The target is the bacterial arsenate reductase ArsC.

Target sequence: MVMKKKILFLCTGNSCRSQMAEGWCRHLYPDDFEAFSAGTKKHGMNPYAIKVMKEEGVDISSHTSKTIDQLPAIDFDYVVTVCENAKENCPYLSGGLNFHKGFDDPPELTREMADEEDILTVYRRVRDEIKNFISGLKDLE

Starting minibinder sequence: PSLEEQAIEYMKELAIKEGKKHLGIDVKDEEIELEIFEPDYGFNAELSYKDENHKIIGHMLLPVGSNIVHVVIVLEEEGEILIVKAKKKLN

In silico complex, binder last:
Amino acid sequence: MVMKKKILFLCTGNSCRSQMAEGWCRHLYPDDFEAFSAGTKKHGMNPYAIKVMKEEGVDISSHTSKTIDQLPAIDFDYVVTVCENAKENCPYLSGGLNFHKGFDDPPELTREMADEEDILTVYRRVRDEIKNFISGLKDLE
Amino acid sequence: PSLEEQAIEYMKELAIKEGKKHLGIDVKDEEIELEIFEPDYGFNAELSYKDENHKIIGHMLLPVGSNIVHVVIVLEEEGEILIVKAKKKLN
């Protein structure tokens, strides 16, 4: 029996990017990683994030938006911060191996867009960039 | 009523309607718990209802400058999950 590595994805609001990362990690590597996510604030689950992940067969609709202090009291093997430090005051958590891979913030990029397809195009781009990053996570072993 | 109030009411109405349709339960407004969030990109809310055998979770987003609310309702019974997605243009 092989014990899963515990991996935590952090961002600011835990509504989009870190939720997508958790969803992809759980989908692509269910036997290798036990995935978690959190933020410094909770903004609720973003419906566009739920929609675009579902298009790829990944269901995050039952996920909850949560803060770091709502995480279980466990030691994480990996901590991955997915927001942009220069723009967002990204959280970090001591302990474990820490990585930083910043992704564009879809809510911020789309805040003044009116057309739903233009909005979804941005969410899909970031969804796919996160997938590509997560696909390489097994190389950390 | 404000766009925000209309959005919340739409999500509640949808959760009650879909709970009746798919779970066979009559959810009362006072049994619904709401949590409001105000990220920079919009007005968000989460709805929750739970009884011994059923769970309903609603997610909504009313984007900044928009009159279109986006709602996802998650209905759960004994481990079975149904997702209902909707949007509505508010007045």

All structures and binding outcomes here come from computational prediction rather than measurement.

What does p.Glu35Asp, in the binder's first strand, do to the starting design?

Prediction: The mutant ranks about the same, so the starting design remains the current lead. Glu35 forms a salt bridge with the target's Lys42, whereas the shorter aspartate has no lasting target contact. That bridge seems to contribute little.

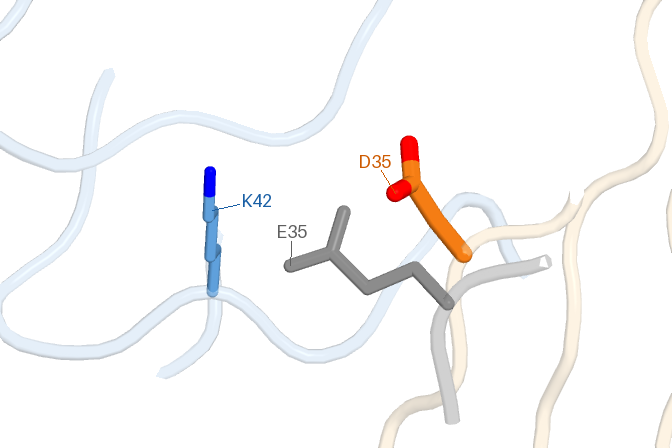
Close-up of p.Glu35Asp, with the old side chain gray, the new one orange and the target's Lys42 blue. Here and below, any dashes link polar atoms that lie close in one sampled model; only those that persist from model to model count as bonds in the text.

How does p.Asn44Ser, in the second strand, compare with the current lead?

Prediction: It scores above the lead and takes its place. Like asparagine, serine hydrogen-bonds to the backbone of ArsC's His43. Elsewhere, the backbone of binder Asp40 gains a hydrogen bond to target Arg111, while binder His70 and Val72 meet target Pro47 and Ile50, respectively. The smaller side chain may let the sheet settle closer.

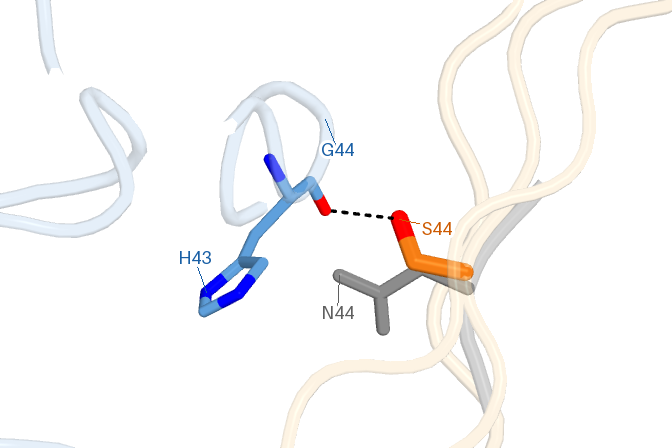
The p.Asn44Ser replacement beside target His43 and Gly44.

What follows from p.Asp40Met, in the loop between those strands?

Prediction: The mutant is expected to be a far weaker binder and is dropped. Asp40 has a backbone hydrogen bond to target Arg111, but with methionine the complex cannot be modelled reliably. A greasy side chain may suit this charged neighbourhood poorly.

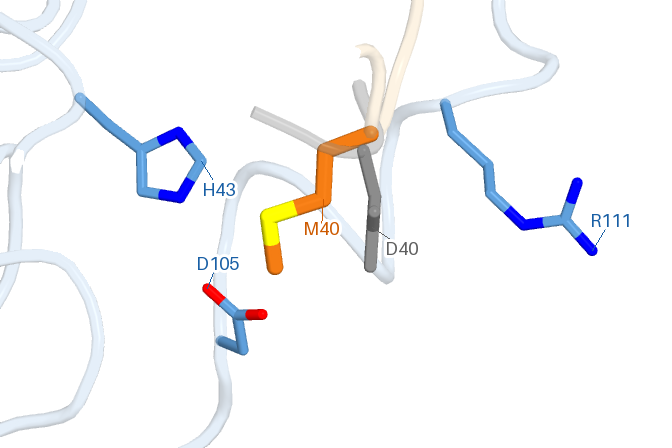
The p.Asp40Met replacement with target His43, Asp105 and Arg111.

Where does p.His59Ile, in the third strand, rank?

Prediction: Far lower than the current lead. His59 rests against target Met45 and Ile50 and hydrogen-bonds to the backbone of target Ser61. The mutant finds no convincing placement, perhaps because isoleucine offers neither a flat ring nor a side-chain hydrogen bond.

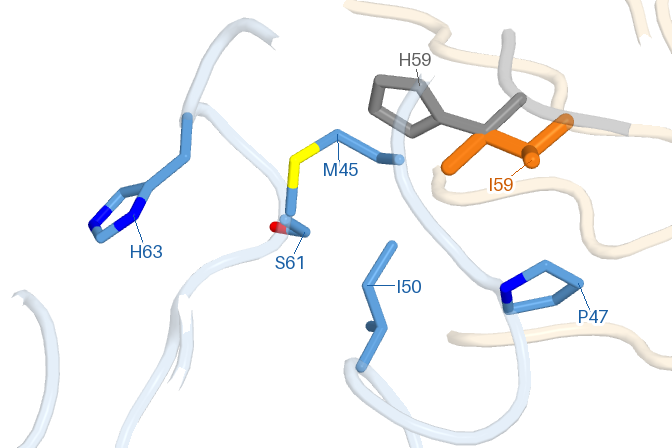
Target Met45, Pro47, Ile50, Ser61 and His63 around p.His59Ile.

How does p.Leu61Trp, on the same strand, fare?

Prediction: It scores far below the current lead. Leucine fits against ArsC's Pro47 and Tyr48, while tryptophan leaves the binder's position uncertain. Its large ring is probably too bulky for the space.

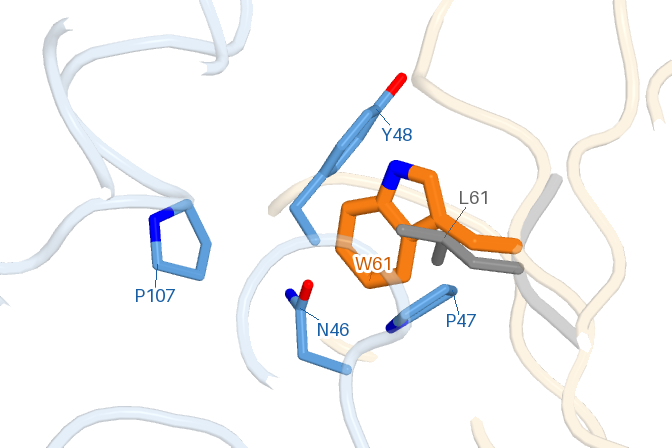
The p.Leu61Trp replacement near target Asn46, Pro47, Tyr48 and Pro107.

What is the effect of p.Phe37Gln, in the first strand?

Prediction: Predicted affinity decreases sharply, so Phe37 stays. Its ring lies along target Lys42, His43 and Gly44. Glutamine yields no dependable model of the complex, suggesting that this target loop favors a broad, flat partner.

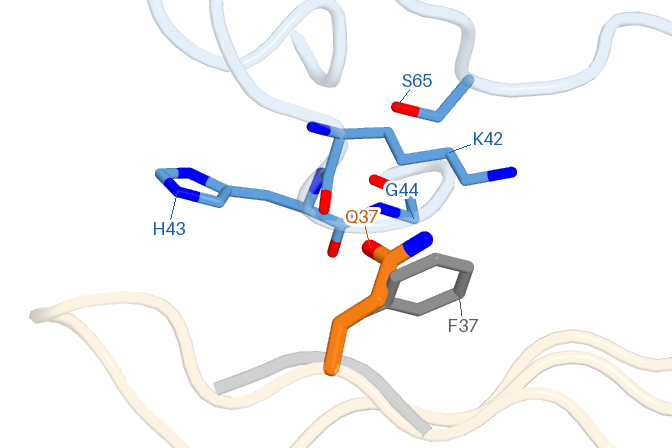
The p.Phe37Gln mutant laid onto the earlier design's pose, with target Lys42, His43, Gly44 and Ser65.

What happens with p.Lys85Phe, in the fifth strand?

Prediction: This mutant is expected to be a far stronger binder and becomes the current lead. Lys85 sits near another positive charge, the target's Lys51. Phenylalanine instead nestles against Ile50, Lys51 and Lys54 on that target helix. It plausibly both relieves repulsion and covers nonpolar surface, including the hydrocarbon stems of the lysines.

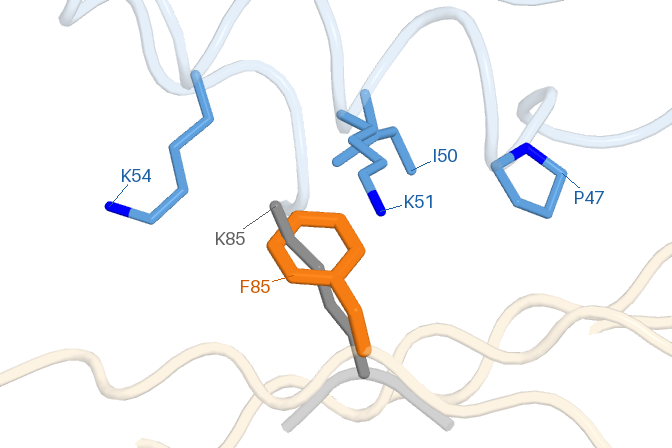
The p.Lys85Phe replacement facing target Pro47, Ile50, Lys51 and Lys54.

How does p.Phe85Leu compare at that position?

Prediction: It ranks far lower, and phenylalanine is kept. The ring's contacts with target Ile50, Lys51 and Lys54 give way to an unreliable docking. Leucine is also uncharged and hydrophobic, so the ring's size or shape appears to matter.

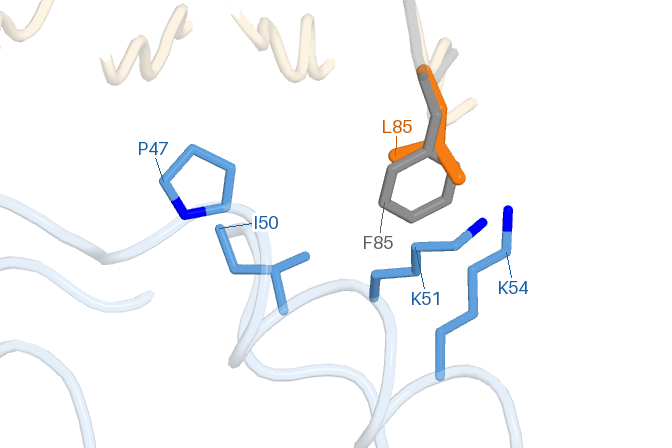
Target Pro47, Ile50, Lys51 and Lys54 around p.Phe85Leu.

What does p.Ile83Arg, also in the fifth strand, do?

Prediction: The mutant is far inferior by the score and is set aside. Ile83 touches target Lys54 and Ser61. Arginine retains both and adds a salt bridge with target Asp59, so the contacts do not explain the outcome.

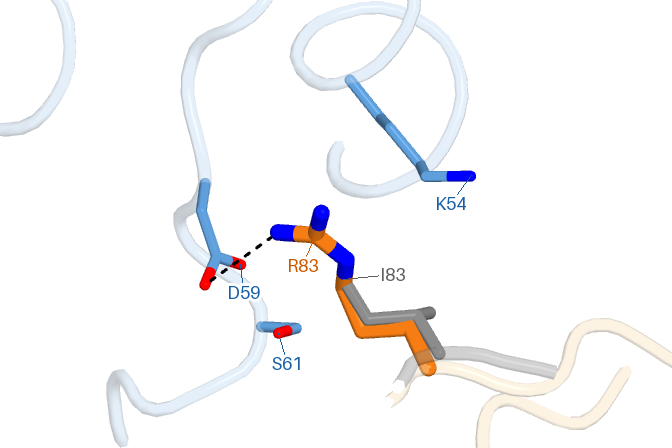
The p.Ile83Arg replacement with target Lys54, Asp59 and Ser61.

Where does p.Val74Ala, in the fourth strand, rank?

Prediction: It ranks higher and becomes the current lead. Alanine keeps valine's contact with target Ser61, while binder Glu46, His70 and Ile83 pick up target Thr64, Pro47 and Asp59, respectively. Less bulk here may allow a closer fit elsewhere.

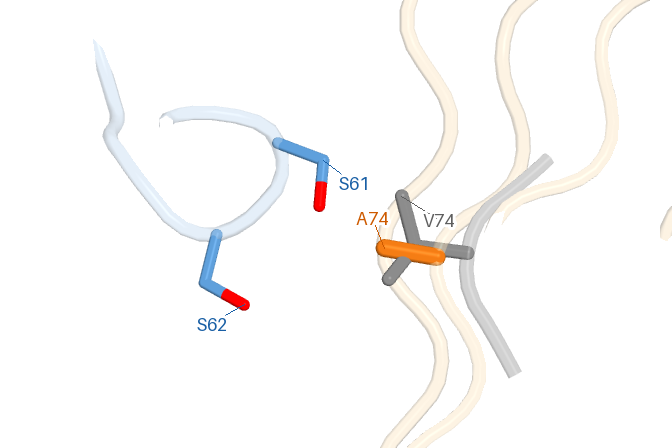
The p.Val74Ala replacement beside target Ser61 and Ser62.

What comes of p.Tyr41Gly, in the loop after the first strand?

Prediction: Predicted affinity decreases greatly, and the lead stands. Tyr41 hydrogen-bonds to target Ser15 and leans on target Pro107. With glycine, no trustworthy bound arrangement emerges. Removing the side chain may both cost an anchor and loosen the loop.

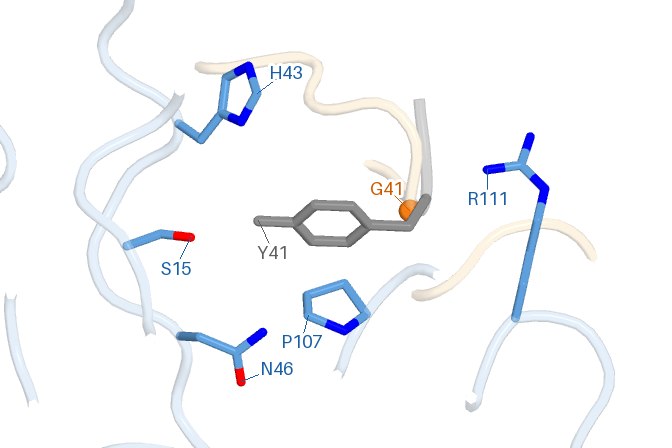
The p.Tyr41Gly mutant overlaid on the earlier design's pose, with target Ser15, His43, Asn46, Pro107 and Arg111.

How does p.Phe37Leu fare in the first strand?

Prediction: It scores far below the current lead. Leucine still touches ArsC's Lys42 and His43 but lacks phenylalanine's contact with the adjacent Gly44. Hydrophobicity alone seems insufficient without the ring's coverage.

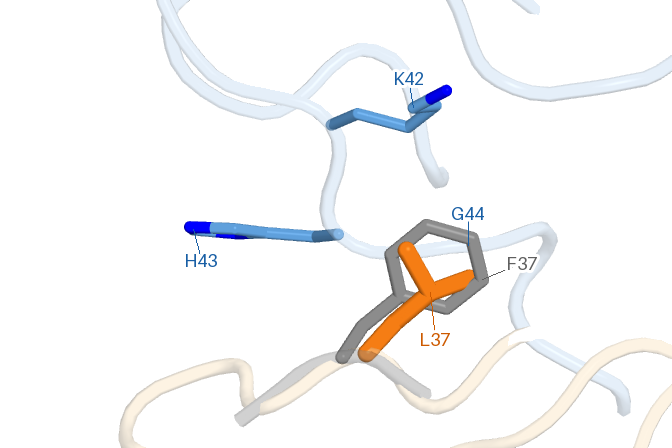
Target Lys42, His43 and Gly44 alongside p.Phe37Leu.

What is the effect of p.Phe85Gln, in the fifth strand?

Prediction: A much weaker binder is expected, so Phe85 remains. The ring sits against target Ile50, Lys51 and Lys54, whereas the glutamine mutant cannot be placed with any assurance. As with leucine, simply being neutral appears inadequate here.

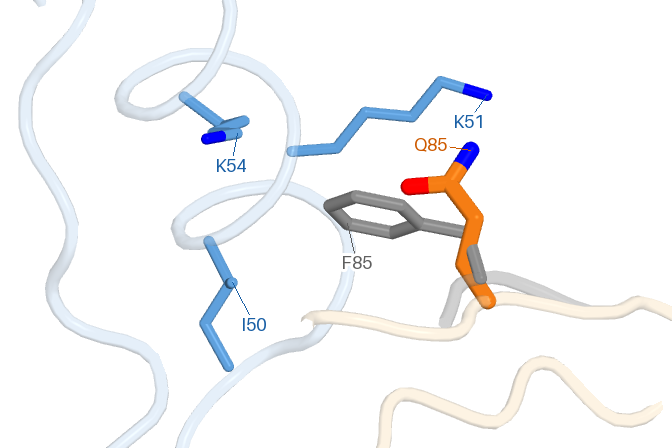
The p.Phe85Gln mutant superimposed on the earlier design's pose, with target Ile50, Lys51 and Lys54.

What happens with p.Lys17Glu, in the binder's first helix?

Prediction: Predicted affinity is essentially unchanged, and the replacement is not kept. Neither residue makes a persistent target contact, which probably explains why reversing the charge matters so little.

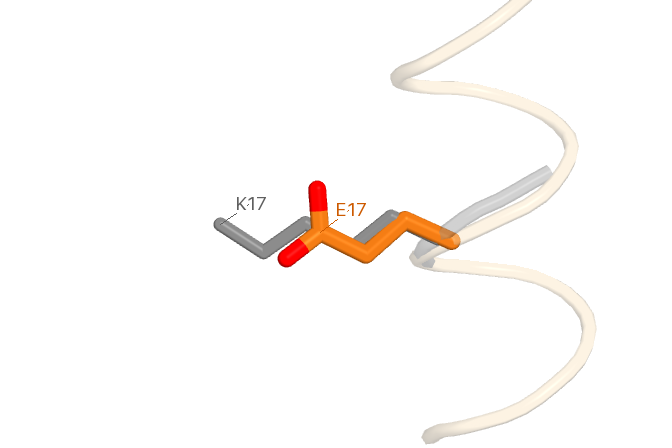
The p.Lys17Glu replacement, with no target residue close enough to draw.

How does p.Ile83Pro, in the fifth strand, compare with the current lead?

Prediction: It is superior by the score and takes the lead. Proline keeps isoleucine's contacts with target Lys54 and Asp59 but gives up Ser61, and binder His59 gains a hydrogen bond to the backbone of target His63. Proline often disrupts strands, yet its compact ring may help seat the sheet here.

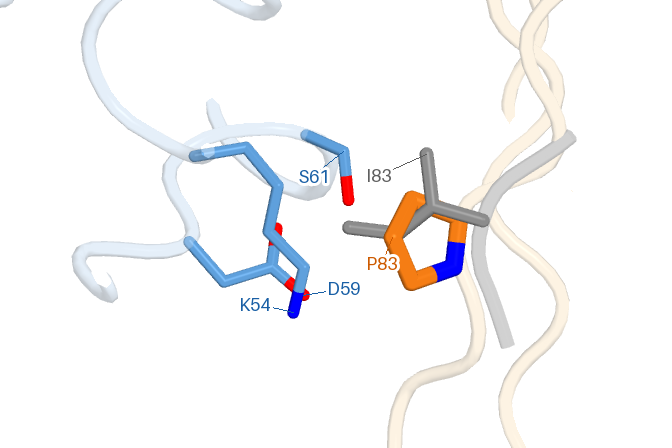
Target Lys54, Asp59 and Ser61 around p.Ile83Pro.

What follows from the loop replacement p.Tyr41Asp?

Prediction: The mutant scores about level with the current lead, which keeps Tyr41. Aspartate trades the hydrogen bond to target Ser15 for bonds to target Asn46 and Tyr123, and touches Arg111 as well as Pro107. However, binder Asp40 loses a salt bridge with target Arg111 and nears the like-charged target Asp105. Binder Ser44 also loses its bond to target His43, and binder His70 its contact with target Pro47. The gains and losses may cancel.

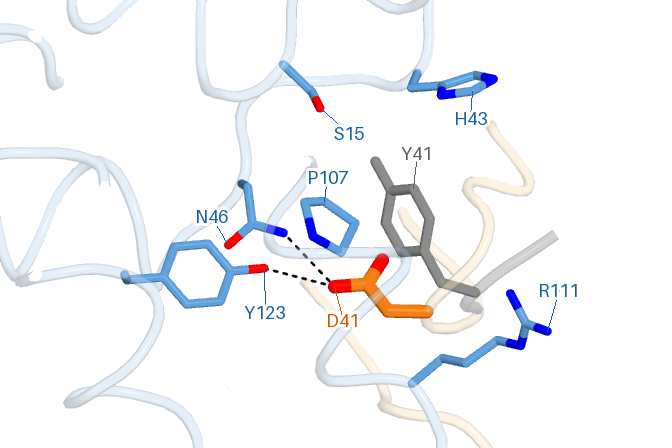
The p.Tyr41Asp replacement among target Ser15, His43, Asn46, Pro107, Arg111 and Tyr123.

Where does p.Phe37Arg, in the first strand, rank?

Prediction: It ranks lower and is not adopted. Arginine preserves contact with target Lys42 and His43, but loses Gly44 and brings a positive charge near that lysine. Its flat end group may partly mimic a ring, which could explain a smaller setback than with leucine or glutamine.

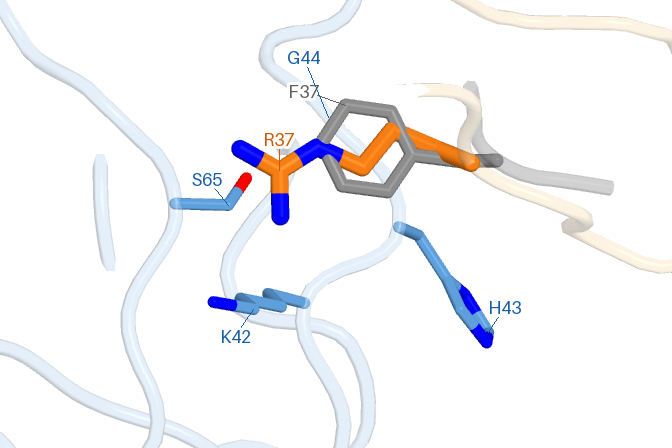
The p.Phe37Arg replacement with target Lys42, His43, Gly44 and Ser65.

The best design overall carries p.Asn44Ser + p.Val74Ala + p.Ile83Pro + p.Lys85Phe. It has a confidently modelled interface and is expected to be a far stronger binder than the start.

Its sequence: PSLEEQAIEYMKELAIKEGKKHLGIDVKDEEIELEIFEPDYGFSAELSYKDENHKIIGHMLLPVGSNIVHVVIALEEEGEILPVFAKKKLN

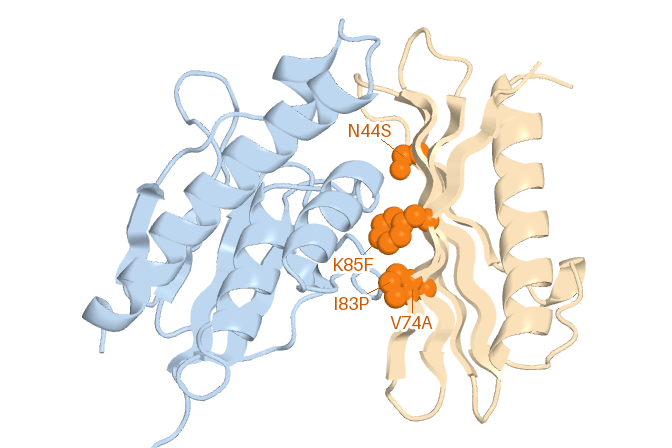
The whole final complex, with ArsC pale blue, the binder pale orange and side chains that differ from the start as orange spheres.

Against ArsC, the predictions favor a binder sheet with two aromatic anchors: Phe37 along the target's Lys42–Gly44 loop, and Phe85 against its helical Ile50, Lys51 and Lys54. Binder His59 combines packing with hydrogen bonds to the target's backbone, and the medium-sized, nonpolar Leu61 covers target Pro47 and Tyr48. Compact residues are preferred at binder positions 44, 74 and 83, namely serine, alanine and proline. In the binder's loop, aspartate is favored over methionine at 40, and position 41 appears to need a side chain that can touch and hydrogen-bond to the target, as tyrosine and aspartate do.

The predictions argue against giving up either aromatic anchor, and against isoleucine at binder position 59, tryptophan at 61, glycine at 41 or arginine at 83. Salt bridges alone are a poor guide to the modelled outcome: losing one at binder position 35 changes little, while gaining one at 83 accompanies a large decline.